# Nanobody edits against an NPCBM/NEW2 domain-containing protein

The target is an NPCBM/NEW2 domain-containing protein from Nonomuraea.

Target sequence: MVVAGCGEPSQSPPATTTTQRAESRYLGEFTVLAGNPAFEIANVNGQPYANSVVVSLFTSPNQIEYDLSRDWQRLKATVGVRDDAPANSRARFEVYGDGNRLYRKDLSFGQAEKIDVDVTRVLRLRMVNTWLTGDSTYSVVWGDAILER

Starting nanobody, numbered sequentially along the chain: QVQLVESGGGLVQPGGSLRLSCAASGSISRINARGWYRQAPGKQRELVAHINSDGNTNYADSVKGRFTISRDNAKNTVYLQMNSLKPEDTAVYYCNEKALVYVGTGGYRNKEYESWGQGTQVTVSS

In silico complex, binder last:
């Protein structure tokens, strides 16, 4: 004997009322539209960043592109030259949203900078690194790069 | 993998010029950078200049305006023209290549290979 409603005896809060979308997501979880970065742990200024986008500057300038689909508001990261680089290393970090420059900073080895870039309504994100000086073609780090909304 | 063979080193007077060559053979990646490093006695190896497959060049501050890196793709050869040479330029000069060999799924694999030549001595002395 089966009665209607026996399969759902408790419905105080709906089990799901909306499709839940993530409020944040690591940039390394996105497919790269252009560029050849790594997604890995990296150290900057003595601190590890487990979910980093890492760029090898043997090609410079180096550009990475993502489709943000206008779905996000903030790009956050701690940026800097990777700790295995020569001490005289210096590189440029730039962020572009739909062709507009949103961030630019030159950082030397041992410097780290927390960034919080407004990417509201940005469709196409472009991250650019330029080798400025150093004794190798070192790597640079977008430490724990994450999108928030 | 590439094999790199340097030539063009030697003894030169201060103010003189030399042209180094680095011929590459073997498997050649389309995404690469070739460069010159140098190492003087008692010093660490340092980057002198590099040129990537797109033709972009970078130079150490100590050689800017005096050295020019160039590439001849038909010969798979990279050159370093060294002008206005100084005794401080005395070193073993090494050709280097970094290259991407594989690009992984989703664009996040960044497999790099690095190759070195055996070096060529440059001595700037009167």
């Amino acid at each position: 004997m089966v009665v209607a409603g026996c399969g759902e005896p408790s419905q105080s809060p709906p089990a799901t009322t909306t499709t839940q979308r993530a409020e944040s997501r690591y940039l390394g979880e996105f497919t790269v539209l252009a560029g050849n970065p790594a997604f890995e742990i990296a150290n900057v200024n003595g601190q590890p960043y487990a979910n980093s986008v890492v760029v090898s500057l043997f090609t410079s300038p180096n550009q990475i592109e993502y489709d943000l689909s206008r779905d996000w508001q903030r790009l956050k990261a701690t940026v800097g030259v990777r700790d295995d680089a020569p001490a005289n290393s210096r590189a440029r970090f730039e962020v572009y949203g739909d062709g507009n420059r949103l961030y630019r900073k030159d950082l030397s080895f041992g410097q780290a900078e927390k960034i919080d870039v407004d990417v509201t309504r940005v469709l196409r994100l472009r991250m650019v690194n330029t080798w400025l000086t150093g004794d190798s073609t070192y790597s640079v780090v977008w430490g724990d790069a994450i999108l928030e909304r | 993998q590439v094999q790199l063979v340097e030539s063009g080193g030697g003894l030169v007077q201060p103010g003189g010029s030399l042209r180094l060559s680095c011929a590459a053979s073997g498997s050649i990646s389309r995404i690469n950078a070739r460069g010159w490093y140098r190492q003087a006695p008692g010093k660490q190896r340092e980057l002198v200049a590099h040129i990537n497959s797109d033709g972009n060049t970078n130079y150490a501050d100590s050689v800017k305006g005096r050295f020019t890196i160039s590439r001849d793709n038909a010969k798979n050869t990279v050159y370093l023209q060294m002008n206005s040479l100084k005794p401080e330029d005395t070193a073993v000069y090494y050709c280097n290549e970094k290259a991407l060999v594989y690009v992984g799924t989703g664009g996040y694999r960044n497999k790099e290979y690095e190759s070195w030549g055996q070096g060529t001595q440059v001595t700037v002395s009167s």

All structures and binding effects here are computed rather than measured.

## Around target Phe30, Phe58 and Thr137

With Ala33 to Arg, Tyr108 to Ile and Glu112 to Tyr, the binder likely ranks far below the starting design, which remains the current lead. Originally, binder Ala33 and Glu112 rest against target Phe58, and Glu112 hydrogen bonds to target Ser56. Binder Tyr108 lies across target Gly28, Phe30, Val32, Pro37 and Phe39. The mutant has no reliable modelled placement, and the loss cannot be assigned to any one edit.

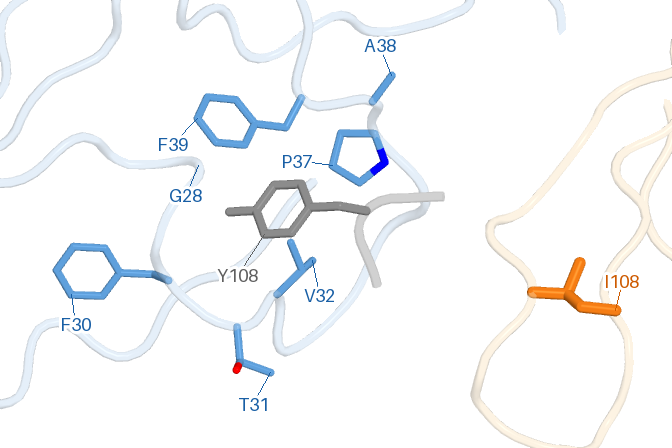
Tyr108 to Ile, overlaid on the earlier pose near target Phe30, Val32 and Phe39, with the old side chain gray, the new one orange and target residues blue. Throughout, dashed lines are the polar contacts of just the one model drawn; the text goes by what most predictions agree on, which may be fewer bonds.

Tyr108 to Arg alone likely makes a far looser binder than the current lead. Besides packing, the tyrosine hydrogen bonds to target Tyr66 and the backbone of target Leu27 and Phe30. No dependable complex emerges with arginine, perhaps because a flexible, charged chain cannot replace the ring in this pose.

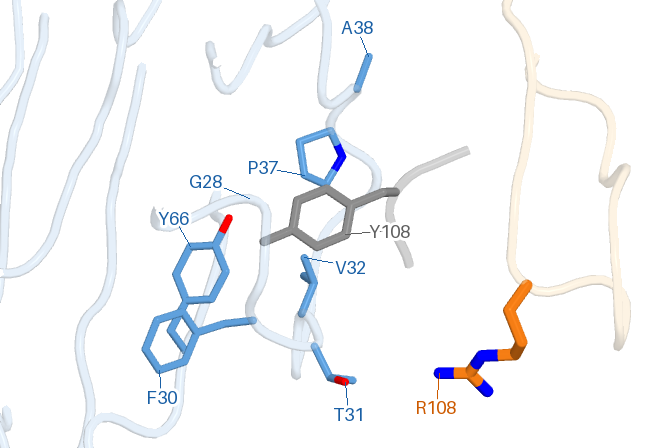
Tyr108 to Arg, overlaid on the earlier pose near target Phe30, Val32 and Tyr66.

Against the target, His50 to Tyr makes for a much worse predicted binder. This CDR2 histidine sits against target Thr137, and the mutant's position on the target is uncertain. The larger ring may not fit the available space.

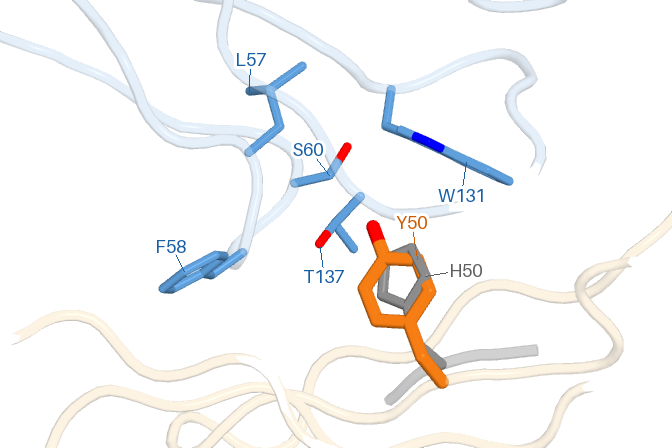
His50 to Tyr beside target Phe58, Trp131 and Thr137.

With Tyr108 to Leu, the binder likely falls far below the current lead. Leucine stays hydrophobic but lacks the hydroxyl and the flat ring that lies against target Phe30, Val32 and Pro37. The mutant finds no convincing binding mode, suggesting that hydrophobicity alone is not enough here.

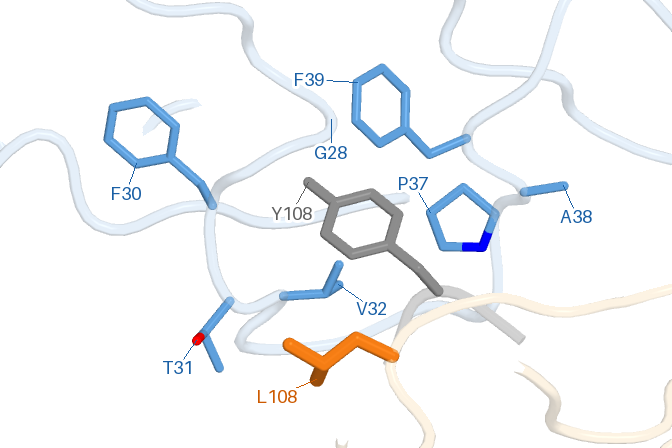
Tyr108 to Leu among target Phe30, Val32, Pro37 and Phe39.

Together, Asn56 to Ser, Tyr59 to Arg and Lys98 to Leu likely loosen binding greatly. In the current lead, binder Asn56 only grazes target Ser60 and Pro61, and binder Tyr59 brushes target Trp131. Binder Lys98 does more, leaning on target Phe58 and hydrogen bonding to the side chain and backbone of target Thr137. Leucine cannot supply those bonds, a plausible cause, but the edits are not separated and the mutant cannot be placed reliably.

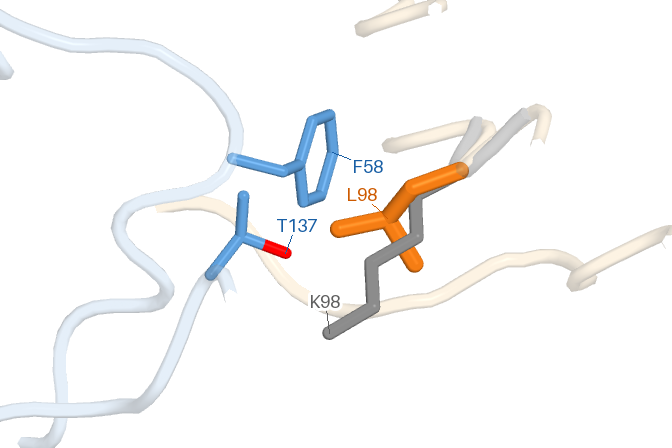
Lys98 to Leu, overlaid on the earlier pose beside target Phe58 and Thr137.

## Around target Trp131 and Phe39

Combining Asn58 to Leu, Tyr102 to Pro and Gly107 to Arg makes for a better predicted binder, and this mutant becomes the current lead. Binder Leu58 lies against target Trp131 as the asparagine did, offering the ring a more hydrophobic partner. Position 102 has no lasting target contact before or after. Binder Gly107 only skims target Gly35, Asn36 and Pro37, whereas Arg107 reaches target Phe39 and packs against it.

The pose also shifts. Binder His50 leaves target Thr137, and Tyr108 loses its packing with target Gly28 and its bond to the target Phe30 backbone. Better packing on the target's aromatic rings may outweigh these losses, though no single edit can be credited.

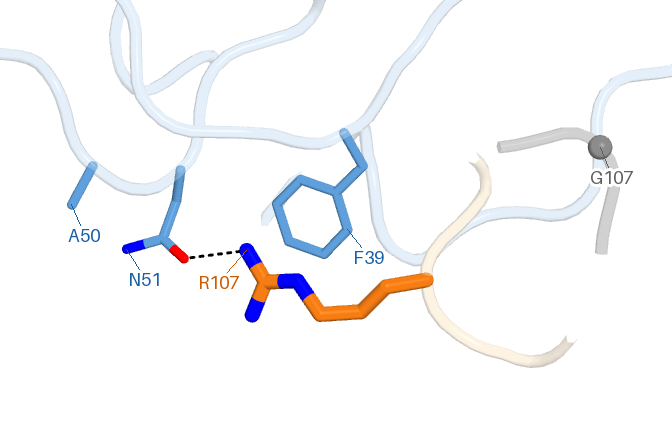
Gly107 to Arg near target Phe39, Ala50 and Asn51, with the old binder overlaid on the new pose.

## CDR1 and CDR2 near target Phe58 and Thr59

With Ala33 to Met, the binder likely ranks far below the current lead. The small CDR1 alanine sits directly against target Phe58, and the mutant yields no trustworthy complex. A tight space would explain this, and would also fit the earlier mutant containing Arg33.

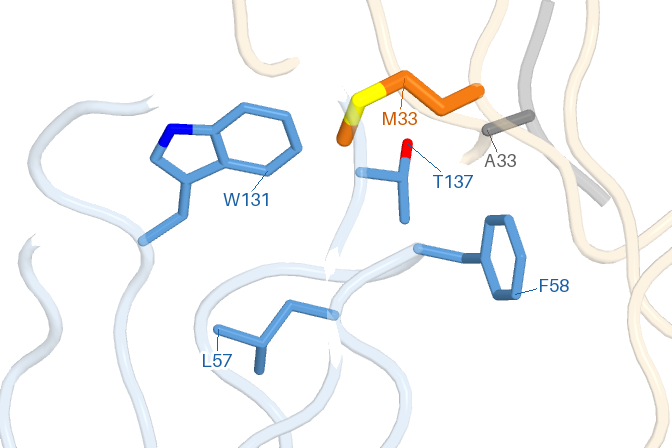
Ala33 to Met near target Leu57, Phe58 and Trp131.

Ile31 to Glu likely makes the binder much looser than the current lead. The isoleucine has only glancing contact with target Asn36, Phe58 and Thr59, and the mutant's placement is unresolved. Such light contacts do not explain so large a loss, although bringing a charge near the target's phenylalanine may be costly.

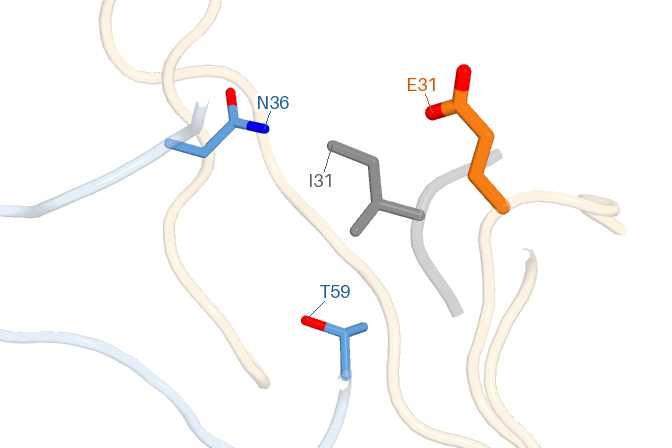
Ile31 to Glu, overlaid on the earlier pose beside target Asn36 and Thr59.

Asn52 to Gly is predicted to make for a better binder, and the edit joins the current lead. The asparagine only brushes target Phe58, Thr59 and Ser60, and glycine keeps just a faint contact with Thr59. The gains appear nearby: binder His50 now hydrogen bonds to the backbone of target Phe58, binder Asn56 bonds to that of target Pro61, and binder Thr57 pairs backbone to backbone with target Ser60. Removing the side chain may give CDR2 the room or flexibility to settle against this target loop.

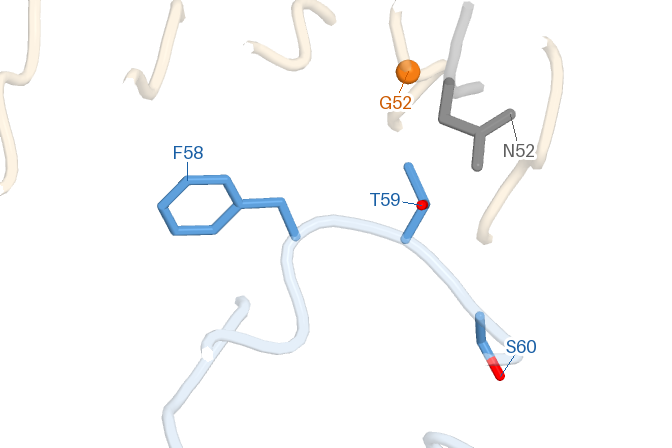
Asn52 to Gly beside target Phe58, Thr59 and Ser60.

## The middle of CDR3

With Tyr108 to Arg, now made in this altered background, the binder likely ranks above the current lead, and the edit is carried forward. By this stage the tyrosine has lost its original contacts and holds only a backbone-to-backbone hydrogen bond with target Phe39. Arginine keeps that bond and adds both packing and hydrogen bonding with target Asn36.

The same edit is predicted to be very damaging in the starting design. The difference is probably that the ring no longer has a job, leaving a long polar side chain free to add contacts at little cost.

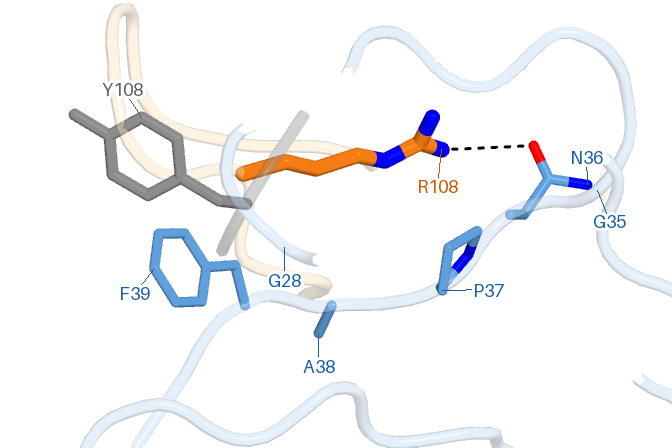
Tyr108 to Arg near target Asn36, Pro37 and Phe39.

Asn110 to Ile likely leaves the binder neither tighter nor looser, so the current lead keeps asparagine. A hydrogen bond to the backbone of target Asn36 gives way to packing against target Ala38. The polar and nonpolar contacts appear to be worth about the same.

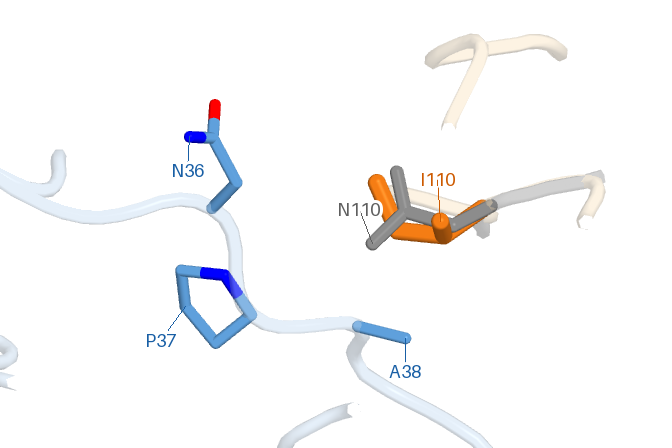
Asn110 to Ile beside target Asn36, Pro37 and Ala38.

Against the target, Gly104 to Pro makes for an essentially unchanged binder in the prediction, and it is not kept. Neither residue stays in contact with the target, which may be why stiffening the loop here matters little.

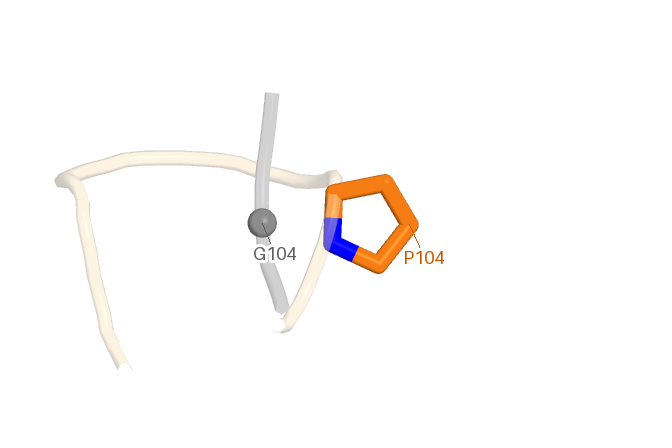
Gly104 to Pro, with no target residue near enough to be shown.

## Along target Ser56 to Pro61

With Asn56 to Thr, the binder likely ranks below the current lead. Binder Asn56 hydrogen bonds to the backbone of target Pro61, while threonine bonds to target Thr59 instead. The shorter, branched side chain probably cannot reach the original partner, and the replacement bond seems to be worth less.

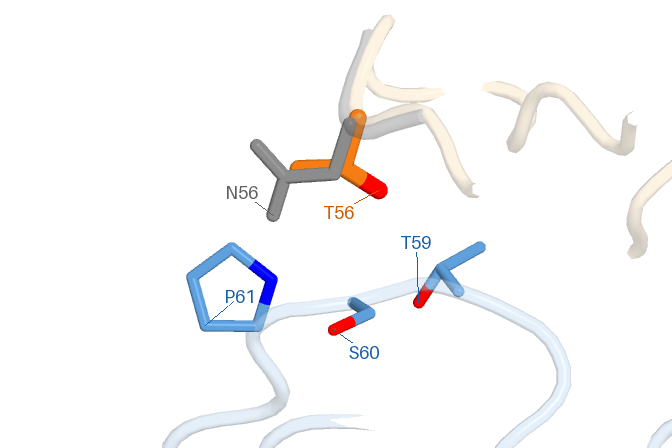
Asn56 to Thr beside target Thr59, Ser60 and Pro61.

Ile51 to Val, Gly52 to Pro and Arg108 to Gln together likely make a looser binder than the current lead. Binder position 51 loses its faint contact with target Thr59, while Pro52 presses against that residue. Gln108 rests on target Gly28, giving up the arginine's contacts with target Asn36 and Phe39.

Elsewhere, binder Ile31 moves from target Asn36 to Phe58, and binder Glu46 and Leu47 gain packing with target Asp135. Binder Asn56 and Thr57 lose their bonds to target Pro61 and Ser60. The added packing seems not to repay the lost hydrogen bonds, though each edit's share is unknown.

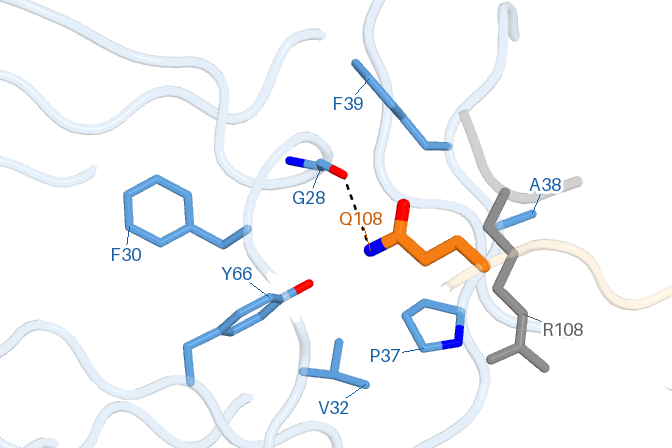
Arg108 to Gln near target Gly28, Pro37 and Phe39.

Leu100 to Lys makes for a far worse predicted binder. The leucine nestles against target Ser56 and Phe58. Lysine keeps the Phe58 contact, loses Ser56 and hydrogen bonds to the backbone of target Asn36, while binder Lys98 gains packing with target Thr137. These exchanges alone do not account for the size of the drop. Partly burying another positive charge near Lys98 may be the cost.

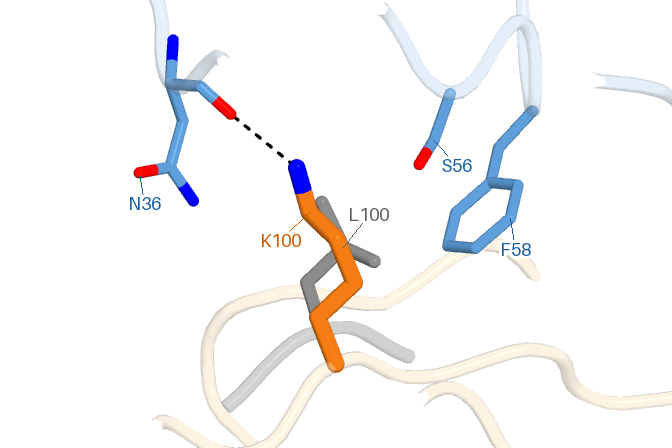
Leu100 to Lys among target Asn36, Ser56 and Phe58.

## The whole interface

The best design overall carries Asn52 to Gly, Asn58 to Leu, Tyr102 to Pro, Gly107 to Arg and Tyr108 to Arg. It is predicted to bind far better than the start, and its interface is modelled with confidence.

Final sequence: QVQLVESGGGLVQPGGSLRLSCAASGSISRINARGWYRQAPGKQRELVAHIGSDGNTLYADSVKGRFTISRDNAKNTVYLQMNSLKPEDTAVYYCNEKALVPVGTGRRRNKEYESWGQGTQVTVSS

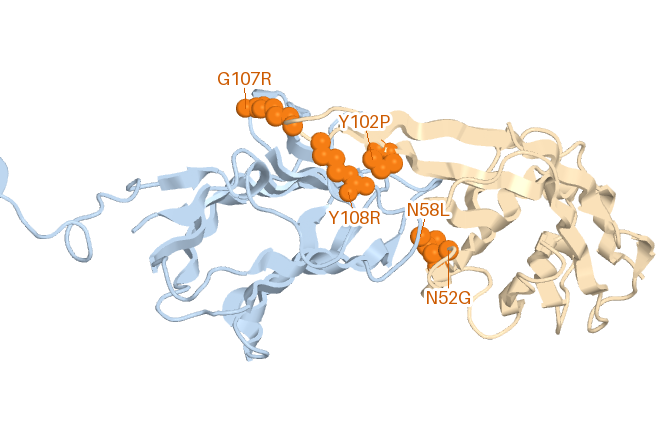
The final complex, with the target pale blue, the binder pale orange and side chains that differ from the start as orange spheres.

The predictions favor a binder that surrounds target Phe58 with a small Ala33, a hydrophobic Leu100, and the long polar Lys98 and Glu112, which also bond to target Thr137 and Ser56 respectively. In CDR2 they favor His50, Gly52 and Asn56, a combination that allows hydrogen bonds to the backbone of the target loop from Phe58 to Pro61. Binder Leu47 and Leu58 provide nonpolar cover for target Trp131.

Near target Asn36 and Phe39, the preference depends on the pose. Binder position 108 favors tyrosine while its ring is packed, and arginine, alongside Arg107, once that packing is gone. Position 104 tolerates proline and position 110 tolerates isoleucine. The predictions argue against added bulk at binder positions 33 and 50, glutamate at 31, lysine at 100, and edits that give up CDR2's bonds to the target backbone.